Antibody Fv variants against a Streptomycetaceae immunity protein 35 domain-containing protein

Target sequence: MREQDEALQAAAAFLARSQRDTEPPLAIDTELVRESNGLLIVPYNSVQYLASREAREQLLDCWPILVDLERGDVRFGTLEERHLWKNTSA

Starting Fv: VH: EVQLVQSGAEVKKPGSSVKVSCKASGGTSNNYLLSWVRQAPGQGLEWMGGIITIWDTTNYAQKFQGRVTITADESTSTAYMELSSLRSEDTAVYYCARLARERYGILPISWGQGTLVTVSS VL: NFMLTQPHSVSESPGKTVTISCTRSSGNIYKYSVYWYQQRPGSAPTTVIYRGSERPSGVPDRFSGSIDSSSNSASLTISGLKTEDEADYYCQSQDDSILNWVFGGGTKLTVL

Modelled complex:
Amino acid sequence: MREQDEALQAAAAFLARSQRDTEPPLAIDTELVRESNGLLIVPYNSVQYLASREAREQLLDCWPILVDLERGDVRFGTLEERHLWKNTSA
Amino acid sequence: EVQLVQSGAEVKKPGSSVKVSCKASGGTSNNYLLSWVRQAPGQGLEWMGGIITIWDTTNYAQKFQGRVTITADESTSTAYMELSSLRSEDTAVYYCARLARERYGILPISWGQGTLVTVSS
Amino acid sequence: NFMLTQPHSVSESPGKTVTISCTRSSGNIYKYSVYWYQQRPGSAPTTVIYRGSERPSGVPDRFSGSIDSSSNSASLTISGLKTEDEADYYCQSQDDSILNWVFGGGTKLTVL
Repeated sequence: MREQDEALQAAAAFLARSQRDTEPPLAIDTELVRESNGLLIVPYNSVQYLASREAREQLLDCWPILVDLERGDVRFGTLEERHLWKNTSA
Repeated sequence: EVQLVQSGAEVKKPGSSVKVSCKASGGTSNNYLLSWVRQAPGQGLEWMGGIITIWDTTNYAQKFQGRVTITADESTSTAYMELSSLRSEDTAVYYCARLARERYGILPISWGQGTLVTVSS
Repeated sequence: NFMLTQPHSVSESPGKTVTISCTRSSGNIYKYSVYWYQQRPGSAPTTVIYRGSERPSGVPDRFSGSIDSSSNSASLTISGLKTEDEADYYCQSQDDSILNWVFGGGTKLTVL
């Protein structure tokens, strides 16, 4: 099972692997990380938005990263899973 | 480029409800903010409310709170705006407008063609 | 809670340059995205400027947008005016929630 720090590192590595050259720099939003039902829920956005919190910089397609704390699986959340994070959105 | 196609014009009686649809084709189907905006004859653009699909979050202009409901059916890429307790002052063209801010770029807002709703008193 | 103020109308001759202002009543306008829409009679609005200064594909480069933080205003500038530019122009922005949109009152551009 993953400790939260190890799970956050896995999420950050996963995000980095998913990023294309044409995208703005992305990072996990450590302020909104939460745990629910054996999952670590890891929101992310652009580095510019995370630094500024200005609405004009916020990306709207950053589906949270989910880390299974027992298995270590890392993936993006899906539409059917919105109940896991909708209370943490701005 | 995303195209937004709205349902056809409607004529309604005072006190009834109307539900206007806005179907998206092309582009990213589930990652957007969709707003509803109306324009009464000879008037400017008036924001009614919107939805952000990733968070299932809605917000409504105070003027319409309690009368407007905005929903999205992601399986058909269609959003809906329902306005109840219609009055003659609700006669307007109703537009949907879609904002996408994606990891791959910030996209311009796309507009639907508009839906005329006439409320005859 | 804020307003966007535009002039009611502007006019200018073909080939000239016009600037339409959009002043935000509260909050730093640079902090929020500003959009400009063109609406011809009987037509839906179309986006001509987004994020204050960016042009969608297909919008001529004679359309430009700018932000002036000192006057807390945005501007749409149209150079080389053509008769086809005769339309209503709206600015739009948001508060800290991108779901709360505010439109300016609109500016009628006449090209004579």

The target is an immunity protein 35 domain-containing protein from Streptomycetaceae. The modelled site includes target residues E54 to P64, a patch around S18, E23, L26 and Y44, and a C-terminal stretch from L79 to T88. Every structure and outcome here is computed, and none comes from a binding measurement.

Numbering is sequential along each chain. Antibody residues are marked heavy or light, and all others belong to the target. Each candidate is made from the template, the best design so far, and compared with it. The first template is the starting Fv, which cannot be placed reliably on the target.

Candidate 1 carries heavy W55V in CDR-H2, replacing a tryptophan whose contacts are unknown in this template. It ranks lower and is set aside. Its placement is also uncertain, so no specific contact explains the cost of trading a large aromatic ring for a small branched side chain.

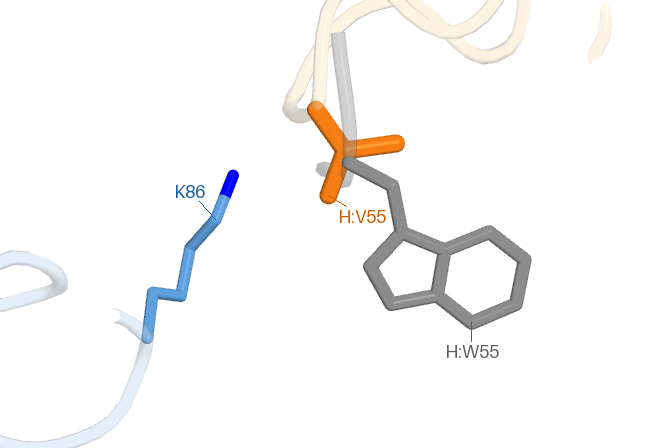
Heavy W55V near target K86, with the old binder laid onto the new pose, the old side chain in gray, the new one in orange and the target in blue. Throughout, dashed lines are the polar contacts of just the one model drawn; the text counts only contacts that most of the models share.

Candidate 2 makes heavy R103Y in CDR-H3, again with no dependable contacts for the old residue. It scores about level with the template, which stays. The tyrosine only grazes target T22 and E23, probably too lightly to add much.

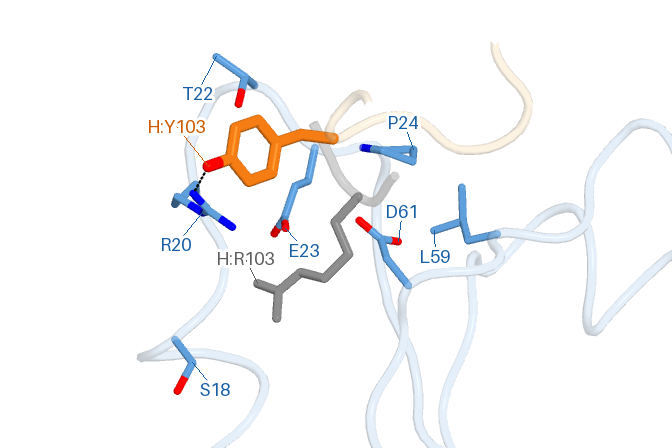
Heavy R103Y with target S18, R20, T22, E23, P24, L59 and D61.

Candidate 3 combines heavy L33Y in CDR-H1 with heavy W55H, and neither old residue has assignable partners. The pair is predicted to bind worse and is dropped. The model still settles on no clear arrangement, so the loss cannot be traced to a contact or to either mutation alone.

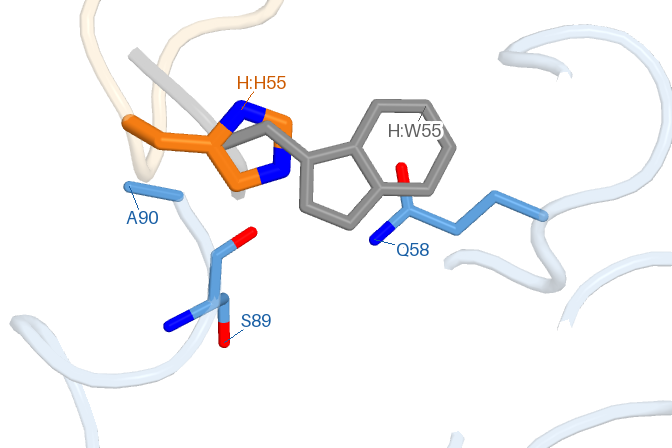
Heavy W55H near target Q58, S89 and A90, with the old binder laid onto the new pose.

Candidate 4 introduces light S33D in CDR-L1, where the serine's contacts are likewise undefined. The modelled interaction gets far stronger, and this becomes the template. The Fv now has a defined position, with the aspartate just brushing target R56. Attraction between carboxylate and arginine may help favor this orientation, although so slight a contact does not fully explain so large a gain.

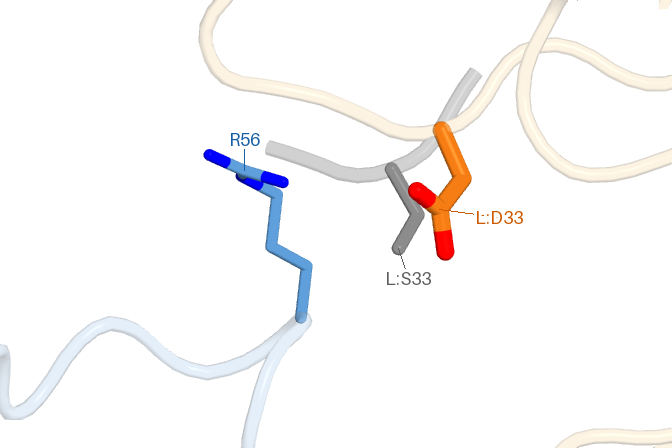
Light S33D beside target R56.

Candidate 5 makes heavy I54L in CDR-H2. The isoleucine rests against target L60, D61, C62 and W63, and its backbone hydrogen-bonds to W85. The candidate ranks higher, and the mutation is carried forward. Leucine keeps the backbone bond and lies against C62, W63 and W85. Nearby, heavy N31 trades a hydrogen bond to W63 for backbone and side-chain bonds to D61, and heavy N30 meets W63. Heavy D56 loses its salt bridge to K86, and heavy E102 no longer presses on D61. Moving the side-chain branch one carbon outward plausibly lets the neighboring loops settle more comfortably.

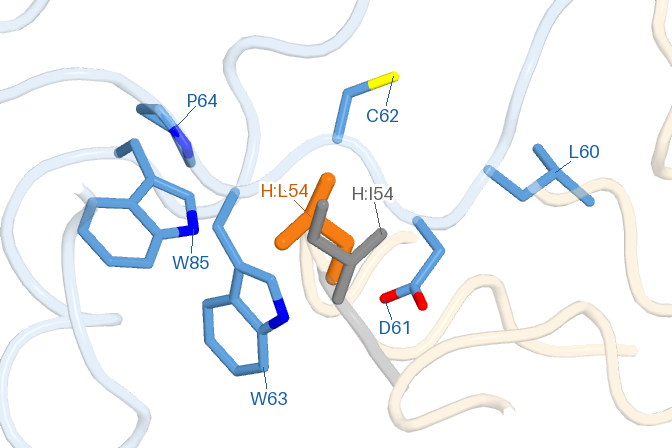
Heavy I54L among target L60, D61, C62, W63, P64 and W85.

Candidate 6 carries heavy R103M. In this template the arginine hydrogen-bonds to target S18 and Y44, forms a salt bridge with E23, and lies along E23, L26 and Y44. The ranking is essentially unchanged, so arginine stays. Methionine touches E23, L26 and C62 without any of the polar bonds, and heavy Y104 loses contact with R20. Those bonds may yield little net benefit after the cost of shedding water, leaving a long, flexible nonpolar chain able to substitute.

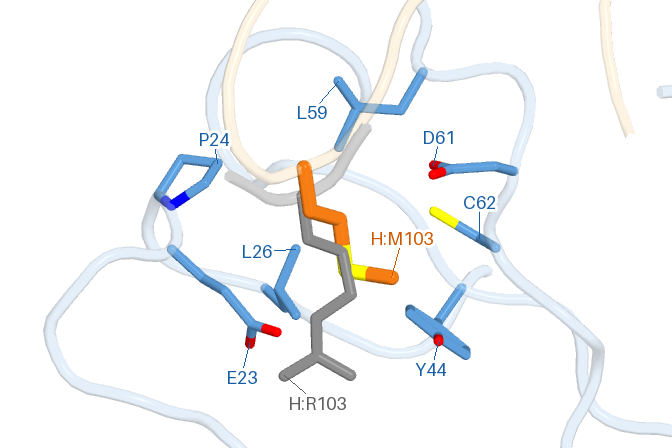
Heavy R103M with target E23, P24, L26, Y44, L59, D61 and C62.

Candidate 7 pairs heavy R101L with heavy R103L in CDR-H3. Heavy R101 hydrogen-bonds to the backbone of target A55 and R56, contacts R56 and L60, and pairs backbone to backbone with L60, while heavy R103 occupies the E23 patch. The double mutant scores below the template. Heavy L101 retains only packing against L60, and heavy L103 shifts to L59 and D61, bonding to D61 through its backbone. Leucine's side chain cannot donate hydrogen bonds to the target's carbonyls, a likely cost at heavy 101, but neither mutation is tested alone.

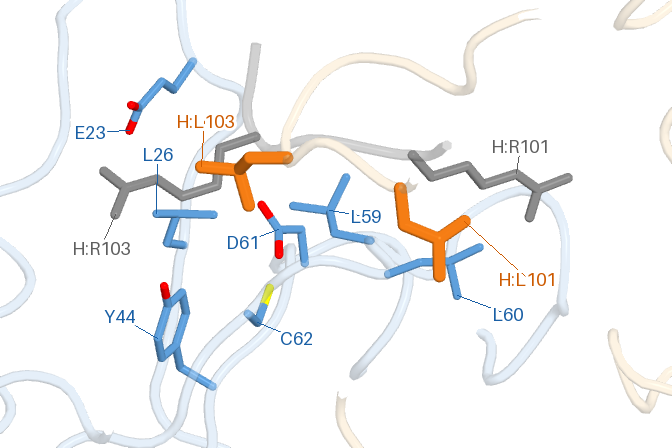
Heavy R101L and R103L with target E23, L26, Y44 and L59 to C62.

Candidate 8 makes light K31E in CDR-L1, where the lysine's backbone hydrogen-bonds to target R56. It is expected to be a far weaker binder. The glutamate keeps that bond, but the heavy chain rearranges: heavy N31 loses its bonds to D61, heavy N30 leaves W63, and heavy W55 picks up Q58 and L60. The local contact does not explain the drop. One possibility is that the reversed charge is unwelcome near target E54 and shifts the whole Fv.

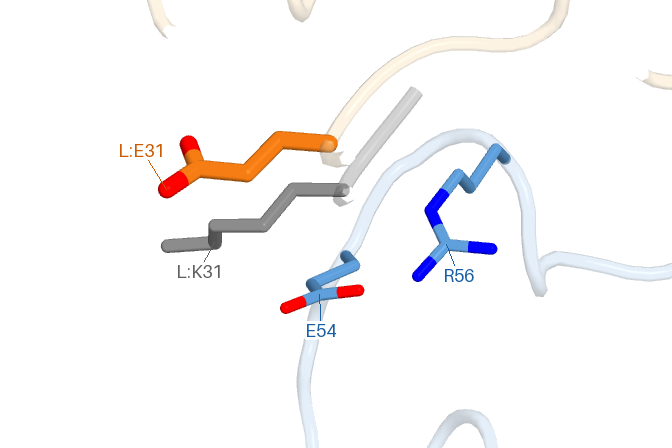
Light K31E beside target E54 and R56.

Candidate 9 carries heavy W55Y. The tryptophan spreads across target P43, W85, T88 and S89 and shares a main-chain hydrogen bond with N87. The modelled interaction gets weaker. Tyrosine preserves the N87 bond but packs only against W85. Heavy N31 also loses its D61 bonds, and a restored salt bridge from heavy D56 to K86 does not make up the difference. A single ring appears too small to cover this surface.

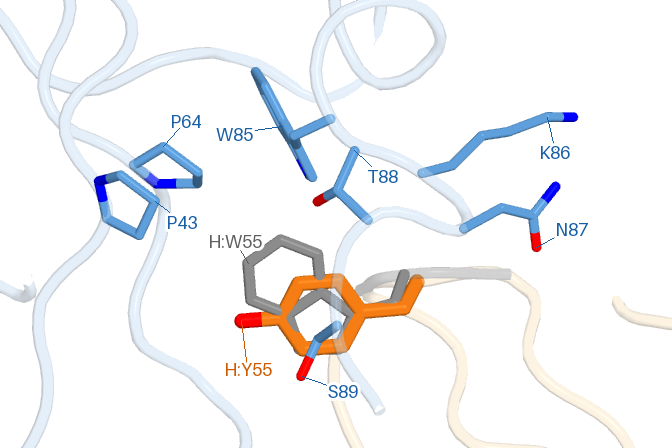
Heavy W55Y with target P43, P64 and W85 to S89.

Candidate 10 introduces heavy N31L in CDR-H1. The asparagine bonds to target D61 through both backbone and side chain, and sits against D61 and W63. This candidate ranks lower. Leucine finds no lasting contact, heavy N30 leaves W63, and heavy Y32 comes against L60 and D61. The likely problem is that a hydrocarbon cannot replace an amide as hydrogen-bond partner to the aspartate.

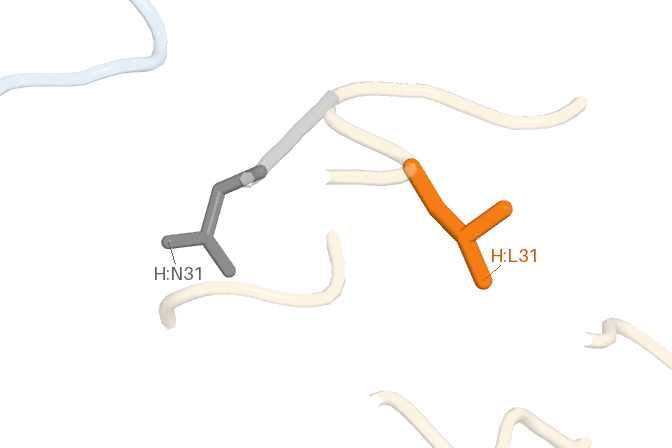
Heavy N31L, with the old binder laid onto the new pose and no target residue near enough to draw.

Candidate 11 makes heavy N31I, replacing the same partner of target D61 and W63. It is predicted to bind worse, and asparagine stays. Isoleucine also fails to engage the target. Heavy Y32 and heavy L33 gain contact with L60, while heavy I52 loses L60 and heavy W55 loses P43. Two differently branched nonpolar residues give the same outcome, which suggests that polarity is what matters here.

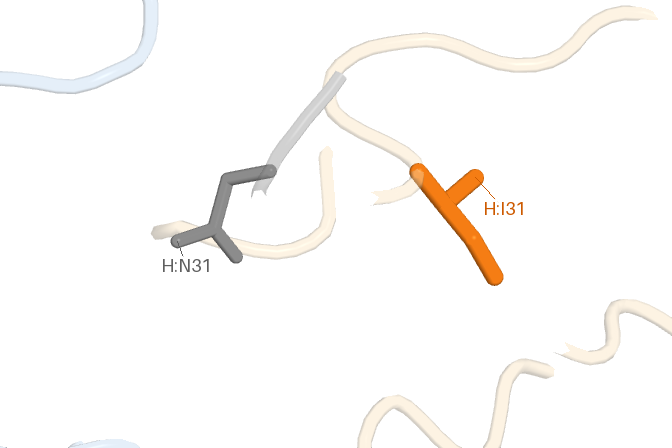
Heavy N31I, with the old binder laid onto the new pose and no target residue within drawing range.

Candidate 12 combines heavy W55D with heavy R103V, changing the tryptophan over target P43 and W85 and the arginine at S18, E23, L26 and Y44. It scores below the template. The aspartate retains W85 and the main-chain bond to N87, and the valine reaches only E23. Target R82 gains a hydrogen bond from the heavy L54 backbone and a salt bridge with heavy D56. Reduced coverage by the shorter side chains probably outweighs these additions, though their shares cannot be separated.

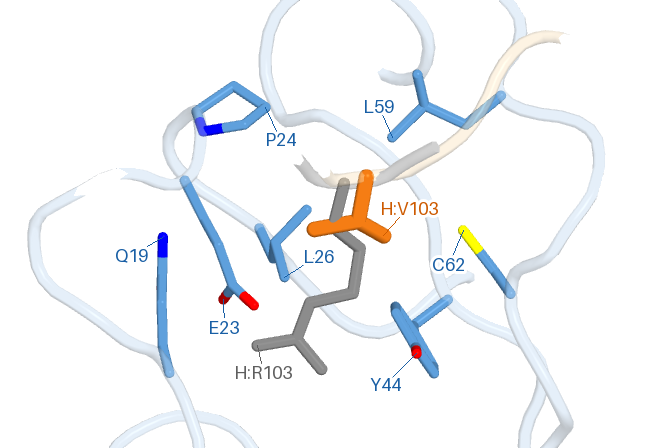
Heavy R103V with target Q19, E23, P24, L26, Y44, L59 and C62.

Candidate 13 carries light D96Y in CDR-L3, where the aspartate makes only glancing contact with target A55. It ranks far lower. The Fv no longer has a reliable position, an effect that the old contact does not explain. The bulky ring may crowd the interface, or the aspartate may contribute through its charge or by shaping its own loop.

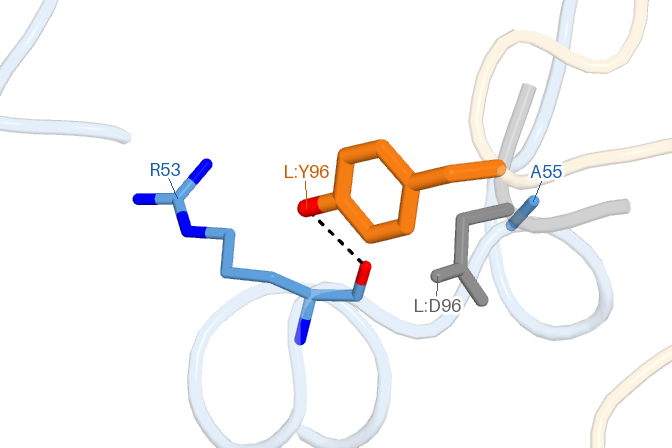
Light D96Y near target R53 and A55.

Candidate 14 applies heavy W55V to the current template, in which the tryptophan covers target P43, W85, T88 and S89 and bonds to N87. The modelled interaction becomes far weaker. No dependable placement remains from which to read new contacts. Valine presumably cannot span the surface that the indole covers, in keeping with candidates 1 and 9.

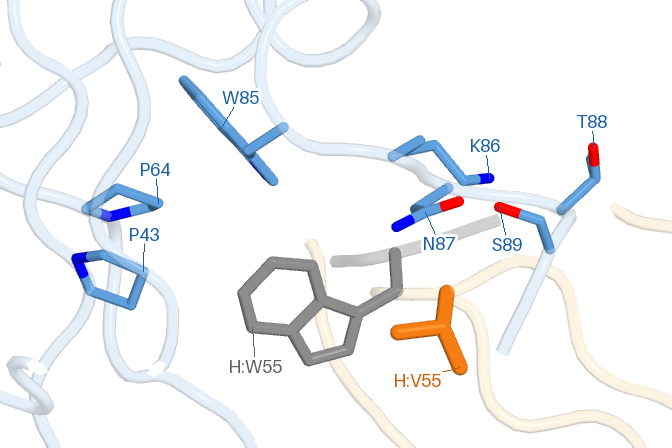
Heavy W55V with target P43, P64 and W85 to S89.

Candidate 15 joins heavy W55S to light I98M in CDR-L3. The tryptophan has the contacts just described, and the isoleucine leans on target L60. The pair is expected to be a much weaker binder. The complex again loses its defined arrangement. Removing the indole is a plausible cause given the single mutations at heavy 55, but the methionine's contribution is unknown.

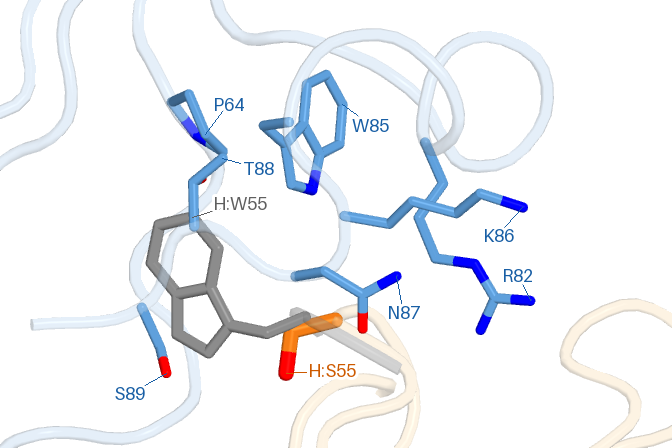
Heavy W55S near target P64, R82 and W85 to S89, with the variant laid onto the earlier design's pose.

Candidate 16 pairs heavy E102G in CDR-H3 with light Y30D in CDR-L1. The glutamate holds its negative charge close to target D61, and the tyrosine's backbone hydrogen-bonds to R56. The candidate scores above the template and replaces it. Glycine only skims L59 and D61, while heavy Y104 moves from R20 and E23 onto D61. Light D30 keeps the backbone bond, and light D33 now packs against R56. Relief of repulsion at D61 and extra negative charge near R56 could both help, and neither mutation can be credited separately.

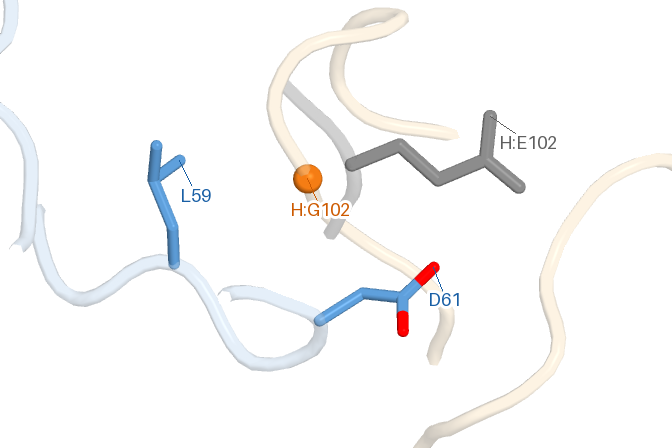
Heavy E102G beside target L59 and D61.

Candidate 16 is the best design overall, carrying heavy I54L, heavy E102G, light Y30D and light S33D. It ranks far higher than the starting Fv, and its interface is predicted with confidence.

Final Fv: VH: EVQLVQSGAEVKKPGSSVKVSCKASGGTSNNYLLSWVRQAPGQGLEWMGGIITLWDTTNYAQKFQGRVTITADESTSTAYMELSSLRSEDTAVYYCARLARGRYGILPISWGQGTLVTVSS VL: NFMLTQPHSVSESPGKTVTISCTRSSGNIDKYDVYWYQQRPGSAPTTVIYRGSERPSGVPDRFSGSIDSSSNSASLTISGLKTEDEADYYCQSQDDSILNWVFGGGTKLTVL

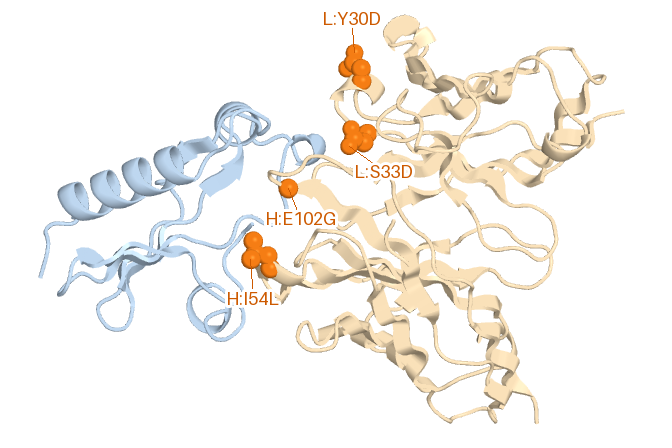
The whole final complex, with the target in pale blue, the binder in pale orange and the side chains that differ from the start as orange spheres.

The predictions favor a binder whose heavy chain carries most of the interface. In CDR-H2 they prefer leucine over isoleucine at heavy 54, against target C62 and W63, and tryptophan at heavy 55, across P43, W85 and T88. Heavy 31 suits a small hydrogen-bonding residue such as asparagine, facing D61. Heavy I52 on L60 and the salt bridge from framework residue heavy E74 to R82 also appear in the model, though no candidate varies them.

In CDR-H3, arginine at heavy 101 bonds to the target backbone at A55, R56 and Q58 and seems worth keeping. Heavy 103 accepts a long side chain, arginine or methionine, reaching E23 and L26. On the light chain, the predictions favor aspartate at light 33 beside R56, and aspartate at light 30 in combination with glycine at heavy 102.

They disfavor smaller residues at heavy 55, aliphatic residues at heavy 31, tyrosine in place of light D96 and, more tentatively, an acid next to target D61. The apparent benefit of negative charge near R56 depends on exact position: aspartate at light 33 brings a large predicted gain, whereas glutamate in place of light K31 brings a large predicted loss.